Antibody Fv variants against an Acidobacteriota DUF2922 domain protein

A lone phenylalanine, set among arginines and lysines, marked the largely helical site on the target, a DUF2922 domain-containing protein from Acidobacteriota. All structures and binding effects here came from computation, not from measurement.

Target sequence: MKTFEVQFRYRDRNEVTVESTVKVDASSLPGAVGKAAREFVKGLDRKQRFDMNKNGLEITAKSVATTTSAQAETPSAEAAAR

Starting Fv: VH: QVQLQQSGPELVRPGASVKMSCKASGYTFTKYLMHWVKQRPGQALEWIGMISPDDGETTLNQKFRGKATLNVDKSSNTAYMQLSSLTSEDSAVYYCARDSYGLDYWGQGTTLTVSS VL: DIQMTQSPASLSASVGETVTITCRASENIDWELTWYQQKQGKSPQLLVYNADKLAEGVPSRFSGSGSGTQFSLKINSLQPEDFGGYFCQHFSFSSSTFGGGTKLEVK

Co-folded model of the target and the binder:
Amino acid sequence: MKTFEVQFRYRDRNEVTVESTVKVDASSLPGAVGKAAREFVKGLDRKQRFDMNKNGLEITAKSVATTTSAQAETPSAEAAAR
Amino acid sequence: QVQLQQSGPELVRPGASVKMSCKASGYTFTKYLMHWVKQRPGQALEWIGMISPDDGETTLNQKFRGKATLNVDKSSNTAYMQLSSLTSEDSAVYYCARDSYGLDYWGQGTTLTVSS
Amino acid sequence: DIQMTQSPASLSASVGETVTITCRASENIDWELTWYQQKQGKSPQLLVYNADKLAEGVPSRFSGSGSGTQFSLKINSLQPEDFGGYFCQHFSFSSSTFGGGTKLEVK
């Protein structure tokens, strides 16, 4: 099992970018994307899902280092976007 | 308080058209989808379709394409449904319902009777 | 299109009993299942969304469960106000289907 960071982005009805990052453990990148997407979508109301379906959903995924070591590159900046 | 106030009962002849309304109050009209649902006496609910009030985009059940037309008037917070080419099969109660994570608020229903 | 098979069509029970109503989807619908209550002559009311989440104001004696194709609504310790109709619904962006309904009657 590896930890993956999966970022989701779409524009809502007001053209504001909605952005969310989900961390999941999975054995593969496709498995991680599927697991994270189901979690992300379940948290949306139906209007949000409608807007996402209309405007498209951008998905970016990568494997990440574990958090067990202090020398790791910090995850500090990439999820700070509004 | 969230309220959906539907127009009154309609008695119409076969072949006619009817337009019914659903006036929303107590919430931001454009923030939620609006659905329309049919229920014949003693029968299950049947989904007609939905409309996004901010741009008027609709999705209809294939069964109701050519039968139902959905519209909104954002200035009056009102959704409309028109049914055309009426037959006795269209006699039913019609509901509007607001959608969040499910249809959380429903109108009181509009009864349509199509008499020969 | 997805078919929703709801069972039983009718059910008799006494106040204080526990009952379970089920819905089966013709294909996987993940968690996209809602439950409604409809008393005779009234509009439906939302009970459960996302298969297992109680809507605001719904008593905790109601619970939903299931995922994929098999879903259940359980009502513990029935109260007099719980008798009436119950419907499940699947919704997607392109369509929605209601189950055939269950009439819960006092024995």
């Amino acid at each position: 099992m590896k930890t993956f960071e999966v970022q989701f982005r779409y524009r809502d009805r007001n053209e504001v970018t909605v952005e969310s990052t989900v961390k999941v453990d999975a054995s593969s990148l496709p498995g991680a994307v599927g697991k994270a997407a189901r979690e992300f979508v379940k948290g949306l109301d139906r209007k949000q899902r409608f807007d996402m379906n209309k405007n498209g959903l951008e998905i970016t995924a990568k494997s990440v280092a574990t958090t067990t070591s202090a020398q790791a590159e910090t995850p500090s900046a990439e999820a700070a976007a509004r | 308080q969230v309220q959906l106030q539907q127009s009154g009962p309609e008695l119409v002849r076969p072949g006619a058209s009817v337009k019914m309304s659903c006036k929303a109050s107590g919430y931001t009209f454009t923030k939620y989808l609006m659905h329309w649902v049919k229920q014949r006496p003693g029968q299950a609910l049947e989904w007609i379709g939905m409309i996004s009030p901010d741009d008027g985009e609709t999705t209809l059940n294939q069964k109701f394409r050519g039968k139902a037309t959905l519209n909104v008037d954002k200035s009056s917070n009102t959704a409309y449904m028109q049914l055309s080419s009426l037959t006795s099969e269209d006699s039913a109660v019609y509901y509007c319902a607001r959608d969040s994570y499910g249809l959380d608020y429903w109108g009181q229903g509009t009864t349509l009777t199509v008499s020969s | 299109d997805i078919q929703m098979t709801q069972s039983p069509a009718s059910l008799s029970a006494s106040v204080g009993e526990t009952v379970t109503i089920t819905c089966r989807a013709s294909e996987n619908i993940d968690w996209e299942l809602t439950w409604y209550q409809q008393k005779q002559g009234k509009s439906p009311q939302l009970l459960v969304y996302n298969a297992d989440k109680l809507a605001e104001g719904v008593p905790s004696r109601f619970s939903g469960s299931g995922s994929g194709t098999q879903f259940s609504l359980k009502i513990n310790s029935l109260q007099p106000e719980d008798f009436g109709g119950y419907f499940c619904q699947h919704f997607s962006f392109s369509s929605s289907t209601f189950g055939g309904g269950t009439k819960l009657e006092v024995k």

H: and L: denote the antibody's heavy and light chains, and unprefixed residues belong to the target. Numbering is sequential along each chain. Each variant was built on the baseline, the best design up to that point.

1. Carrying H:S100R/H:Y101R/L:F93L, the complex was predicted to be about as stable as the baseline. In CDR-H3, H:Ser100 and H:Tyr101 had hydrogen-bonded to the backbones of Arg46 and Gly43, whereas the arginines only grazed this stretch. L:Leu93 in CDR-L3 added Phe50 to its contacts, and H:Tyr32 reached Asp45, possibly offsetting the losses. The starting design remained the baseline.

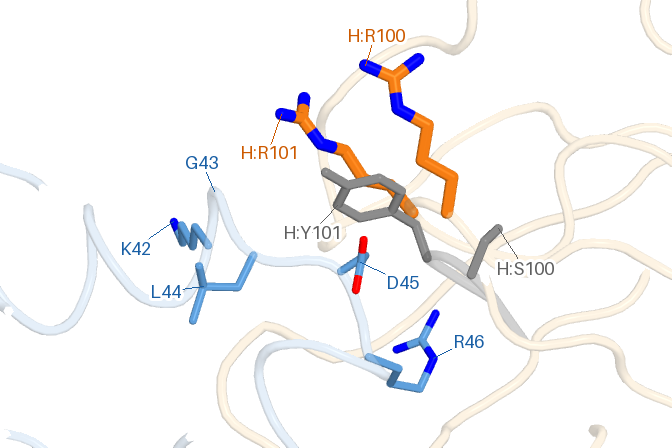
H:Y101R and H:S100R beside target residues Lys42 to Arg46, with old side chains gray, new ones orange and the target blue. The close-ups each come from a single predicted structure, whose polar contacts are dashed; the text goes by what most predictions agree on, which may be fewer bonds.

2. What H:S52Y/H:D54S/L:F91D did to predicted binding was reduce it sharply. No reliable pose emerged, and the changes were dropped. H:Ser52 in CDR-H2 had rested on Phe50, H:Asp54 had paired with Lys47, and L:Phe91 had lain against Arg46. Crowding by the tyrosine or loss of the latter two contacts could have been responsible.

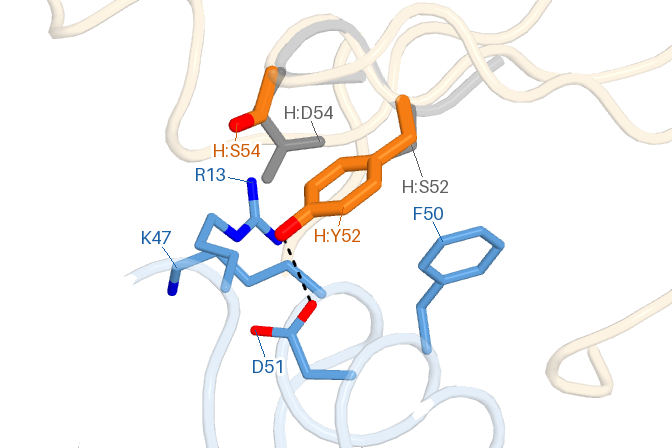
H:S52Y and H:D54S near Arg13, Lys47, Phe50 and Asp51.

3. In the H:S52D/H:Y101F/L:F93M variant, predicted recognition of the target was better. H:Asp52 formed salt bridges with Arg13 and Lys47, taking over the latter from H:Asp54, which no longer sat near the like-charged Asp51. H:Phe101 gave up the hydroxyl's hydrogen bond but covered Gly43, Leu44 and Asp45. Flexible L:Met93 lay on Phe50 and Asn53, where phenylalanine had met Arg49 and Asn53. Credit could not be divided, and all three changes entered the baseline.

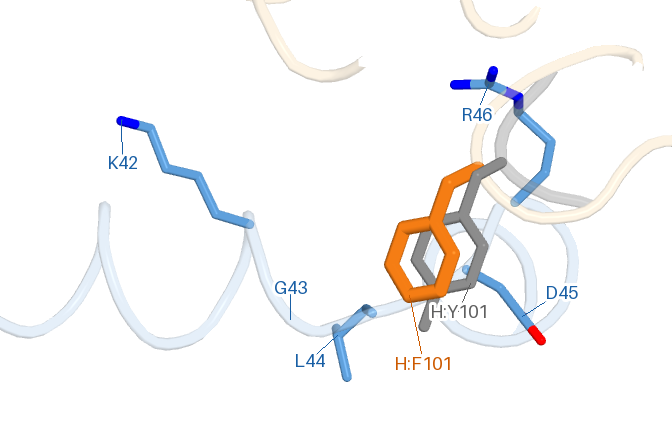
H:Y101F against Lys42, Gly43, Leu44, Asp45 and Arg46.

4. H:S100Y/L:D30N/L:E32G was compared with the baseline, and its predicted binding was judged far worse. The model could not place it with confidence. In CDR-L1, L:Asp30 and L:Glu32 had formed salt bridges with Arg38 and Arg49. Removing both acids plausibly hurt at so basic a site, though the bulky H:Tyr100 could also have contributed. The variant was discarded.

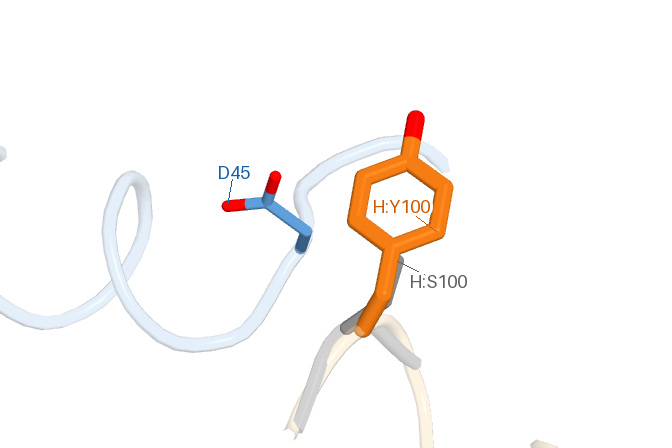
H:S100Y near Asp45, with the variant laid onto the earlier design's pose.

5. With H:S100D/H:G102P/L:W31F, the modelled complex appeared much less stable. Again the pose was uncertain, and nothing was kept. L:Trp31 had covered Val41, Lys42 and Arg49, while the two CDR-H3 positions lay beside Arg46. Proline may have distorted that loop, or the new aspartate may have been repelled by Asp45.

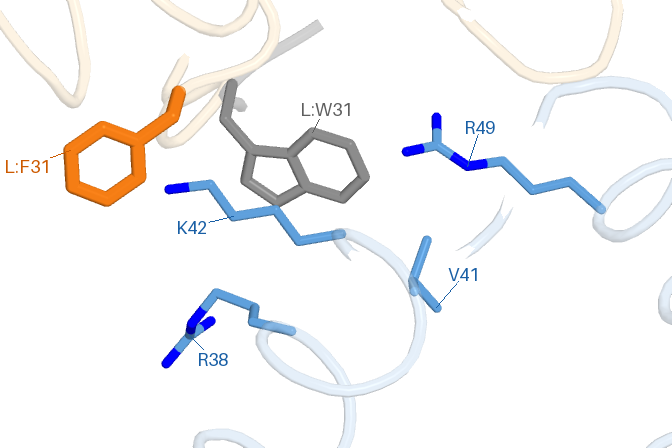
L:W31F among Arg38, Val41, Lys42 and Arg49.

6. The predicted effect of H:T30Y/L:W31E/L:M93D was to weaken binding. H:Tyr30 in CDR-H1 preserved threonine's backbone hydrogen bond to Lys47. L:Glu31 retained only Lys42 of the tryptophan's partners, and L:Asp93 traded packing on Phe50 and Asn53 for a hydrogen bond to Asn53. Neither acid found a salt bridge, suggesting that nonpolar contact mattered more than charge at these spots. The baseline stood.

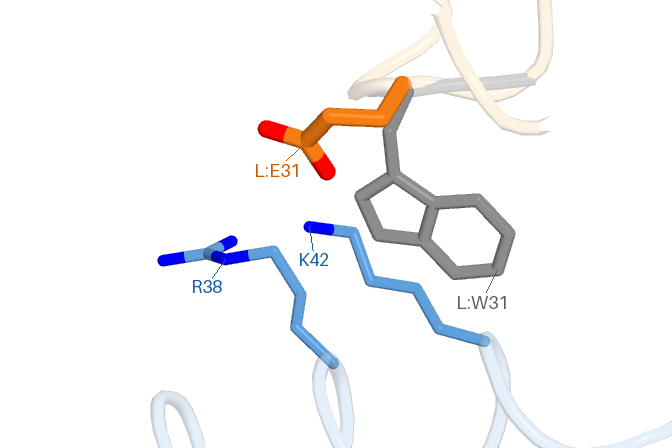
L:W31E near Arg38 and Lys42, with the old binder laid onto the new pose.

7. In H:F101P/H:G102K/L:W31Y, computed recognition was far poorer. No dependable pose was obtained. Proline removed the ring that had covered Gly43 to Asp45, lysine put a positive charge where glycine had brushed Arg46, and tyrosine replaced the larger ring on Val41. Any of these might have disrupted the fit, and none was retained.

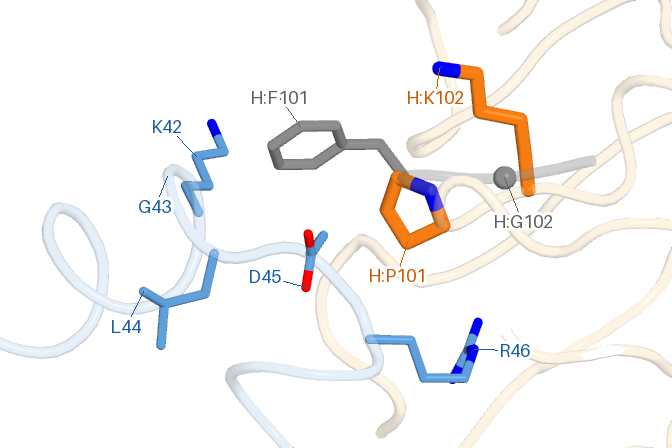
H:F101P and H:G102K beside target residues Lys42 to Arg46.

8. Set against the baseline, H:L33Y/H:D52N/L:F91L was judged worse in predicted binding. H:Tyr33 touched Arg46, Lys47 and Phe50, as leucine had. Neutral H:Asn52 lost the salt bridges to Arg13 and Lys47, and the smaller L:Leu91 kept Arg46 but no longer reached Phe50. The cost could not be assigned to one change, and the set was rejected.

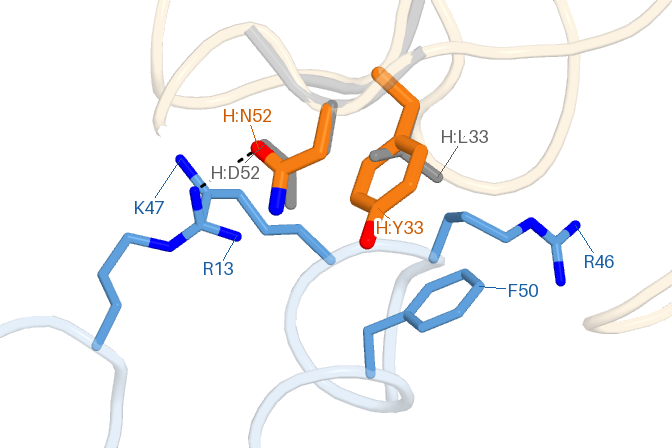
H:L33Y and H:D52N near Arg13, Arg46, Lys47 and Phe50, with the old binder laid onto the new pose.

9. Carrying H:F101Y/L:F91Y/L:M93F, the complex was expected to be far less stable. H:Tyr101 regained the hydrogen bond to Gly43, and L:Phe93 kept methionine's partners, but L:Tyr91 and H:Leu33 both lost touch with Phe50. These modest shifts hardly explained so large a drop. Two changes merely restored starting residues, which cast suspicion on the new hydroxyl of L:Tyr91. The baseline was unchanged.

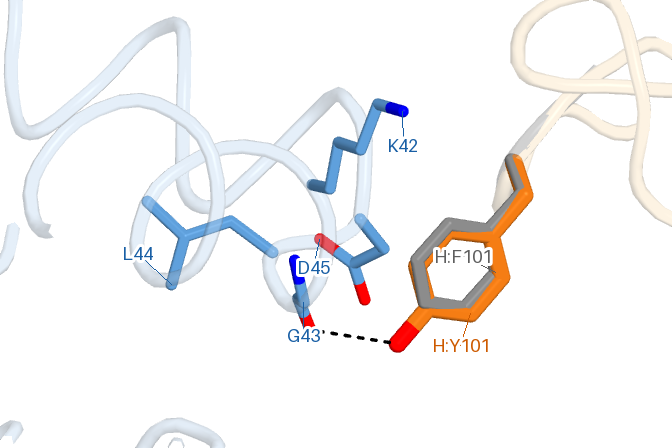
H:F101Y beside target residues Lys42 to Asp45, with the old binder laid onto the new pose.

10. What H:D54L/H:S100R/H:F101Y did to computed binding was lower it. H:Leu54 leaned on Arg13 in place of a salt bridge, and neighbouring H:Asp55 lost its own bridge to that arginine. H:Arg100 kept the backbone bond to Arg46 and touched Asp45, while H:Tyr101 again bonded to Gly43. These additions apparently did not make up for the losses, and the variant was set aside.

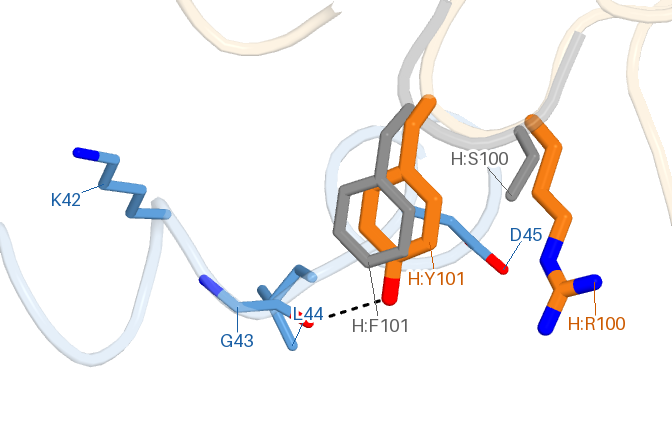
H:F101Y and H:S100R beside target residues Lys42 to Asp45.

11. In the H:D99E/L:F91Y/L:M93W variant, modelled recognition was much poorer. The longer H:Glu99 maintained the salt bridge to Arg46, but that arginine lost its backbone bond with H:Ser100 and gained one with L:Ser92. L:Tyr91 again lacked contact with Phe50, and L:Trp93 lost Asn53. Three larger side chains may have crowded the space around Arg46 and Phe50. None was kept.

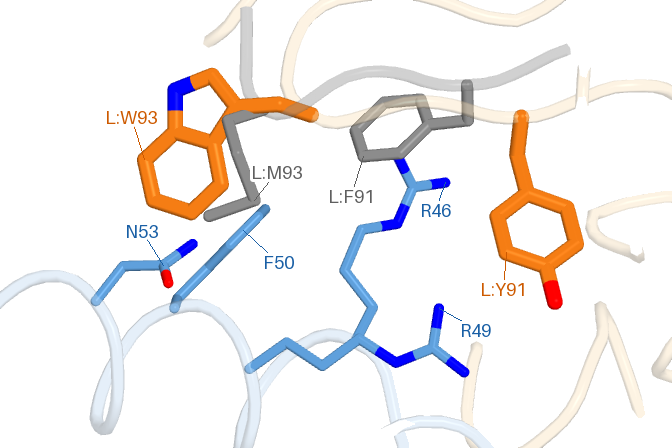
L:M93W and L:F91Y near Arg46, Arg49, Phe50 and Asn53.

12. H:D54Q/H:S100H/L:D30E was weighed against the baseline, and its predicted binding was judged about equivalent. H:Gln54 exchanged the Arg13 salt bridge for packing there and hydrogen bonds to Asn14 and Lys47. H:His100 lost the backbone bond to Arg46, and L:Glu30 failed to hold Arg38 as aspartate had. The glutamine's bonds perhaps compensated, but the baseline was not replaced.

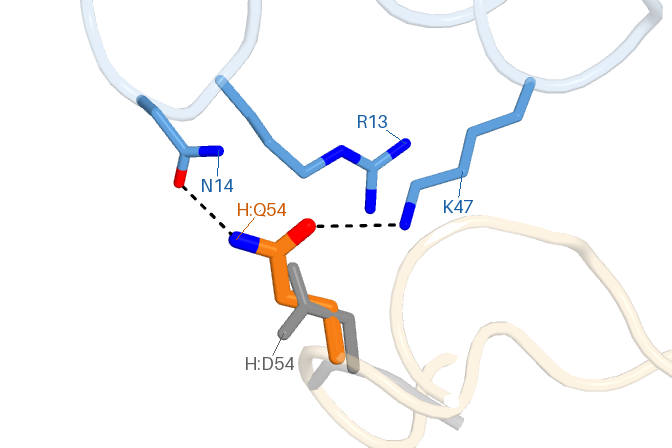
H:D54Q near Arg13, Asn14 and Lys47.

13. With H:K31R/H:L33I/L:W31F, the predicted complex appeared more stable. Lysine had only brushed Lys47, whereas H:Arg31 formed a salt bridge with Asp45, an acid amid the site's positive charges. H:Ile33 narrowed leucine's contacts to Phe50. L:Phe31 stayed on Val41 and Lys42 and exchanged Arg49 for Arg38, on which L:Asp30 now also packed. The three became the baseline together. L:W31F had also been in variant 5, so that loss more likely arose in CDR-H3.

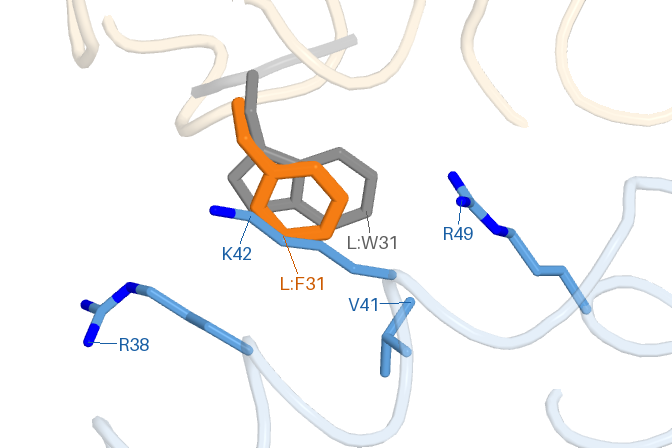
L:W31F against Arg38, Val41, Lys42 and Arg49.

14. The effect of H:D52N/H:D54G/L:F91I on predicted binding was essentially nil. Both aspartates had been bridging Arg13 and Lys47, yet asparagine scarcely reached them and glycine made no lasting contact. L:Ile91 stayed on Arg46, and H:Ile33 picked up Lys47. These salt bridges therefore seemed dispensable here, perhaps because exposed ion pairs gain little over being solvated. The baseline stayed.

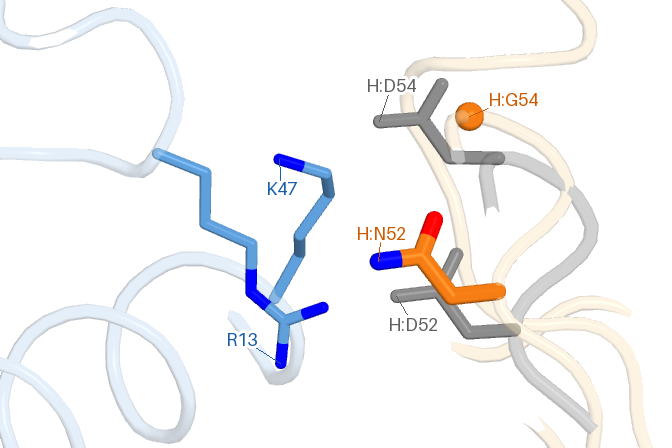
H:D52N and H:D54G near Arg13 and Lys47.

15. In H:D54W/H:S100R/L:F31K, recognition was predicted to be far poorer. The variant had no trustworthy pose and was dropped. Tryptophan put bulk in place of an acid beside Arg13 and Lys47, and lysine replaced the ring on Arg38, Val41 and Lys42. Repulsion at L:Lys31 was a plausible cause, whereas arginine at H:100 had been tolerated in variant 1.

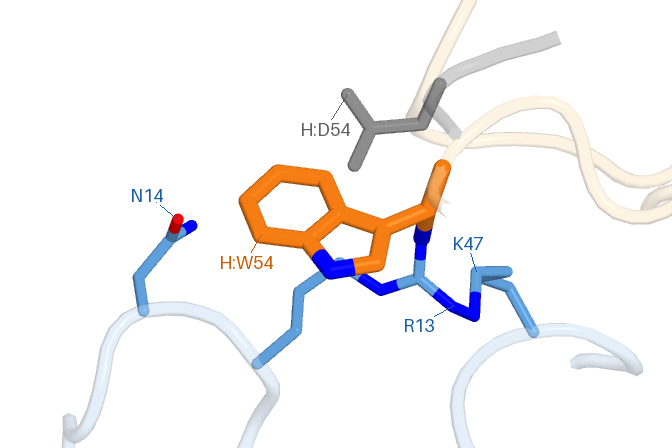
H:D54W near Arg13, Asn14 and Lys47.

16. Relative to the baseline, H:R31K/H:D52S/L:F91Y was judged far worse in computed binding. H:Lys31 lost the bridge to Asp45, and H:Ser52 replaced its salt bridges with a hydrogen bond to Arg13. L:Tyr91 still packed on Arg46 and added a backbone hydrogen bond, but the arginine switched its salt bridge from H:Asp99 to L:Glu32. L:F91Y had thus accompanied a large loss each time, though it was never tested alone. Nothing was carried forward.

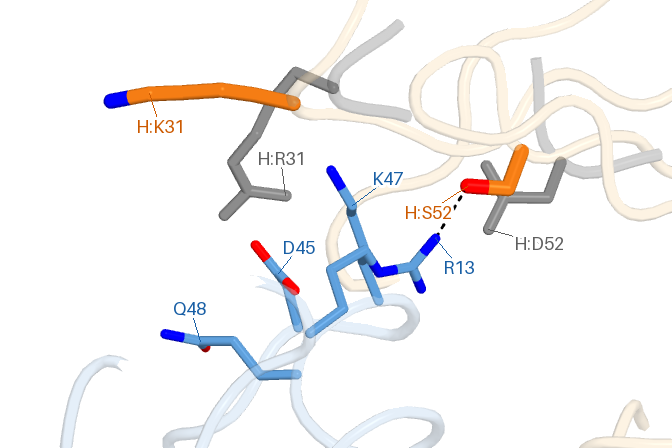
H:D52S and H:R31K near Arg13, Asp45, Lys47 and Gln48.

17. Carrying H:R31G/L:D30P/L:F31Y, the modelled complex appeared less stable. Glycine gave up the salt bridge to Asp45, and proline the one to Arg38. L:Tyr31 left Arg38 and Val41, keeping Lys42 and hydrogen-bonding to Arg49, while CDR-H2 also lost salt bridges. The new hydrogen bonds seemingly could not repay these losses, and the baseline held.

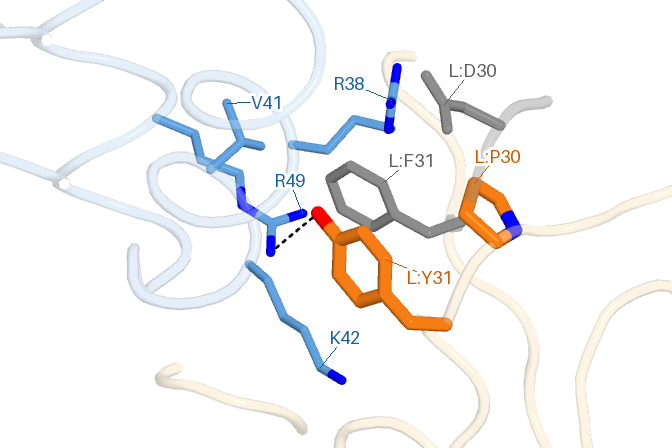
L:F31Y and L:D30P near Arg38, Val41, Lys42 and Arg49.

The best design overall was variant 13, which combined H:K31R/H:L33I/H:S52D/H:Y101F with L:W31F/L:F93M. It was predicted to bind far better than the starting Fv, with a confidently modelled interface.

Final Fv: VH: QVQLQQSGPELVRPGASVKMSCKASGYTFTRYIMHWVKQRPGQALEWIGMIDPDDGETTLNQKFRGKATLNVDKSSNTAYMQLSSLTSEDSAVYYCARDSFGLDYWGQGTTLTVSS VL: DIQMTQSPASLSASVGETVTITCRASENIDFELTWYQQKQGKSPQLLVYNADKLAEGVPSRFSGSGSGTQFSLKINSLQPEDFGGYFCQHFSMSSSTFGGGTKLEVK

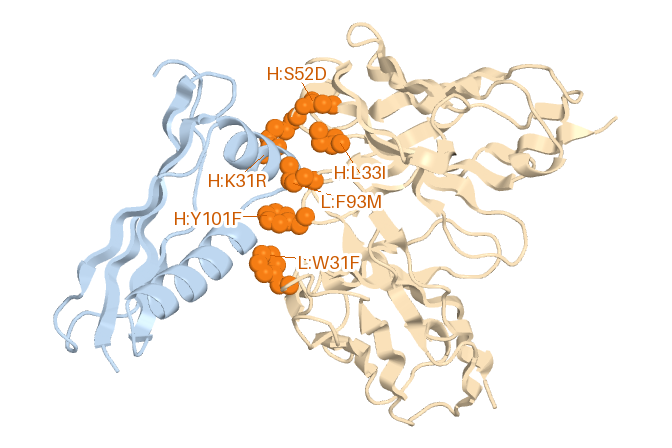
The whole final complex, with the target pale blue, the binder pale orange and side chains that differ from the start as orange spheres.

Since changes always came in groups, the preferences at single positions were inferences. The predictions favored nonpolar cover for Phe50 from H:Ile33, H:Met50 and L:Met93, with phenylalanine at H:101 over Gly43 to Asp45 and at L:31 over Arg38, Val41 and Lys42. Arg46 was best served by H:Asp99, the backbone of H:Ser100 and a nonpolar side chain at L:91. They also favored charges placed opposite specific partners: H:Arg31 at Asp45, L:Asp30 at Arg38 and L:Glu32 at Arg49. Aspartates in CDR-H2 suited Arg13 and Lys47, although those at H:52 and H:54 could be spared in one combination. The predictions disfavored variants with tyrosine or aspartate at L:91, a charge of either sign at L:31, proline in CDR-H3, large aromatics at H:52 or H:54, or the loss of both CDR-L1 acids.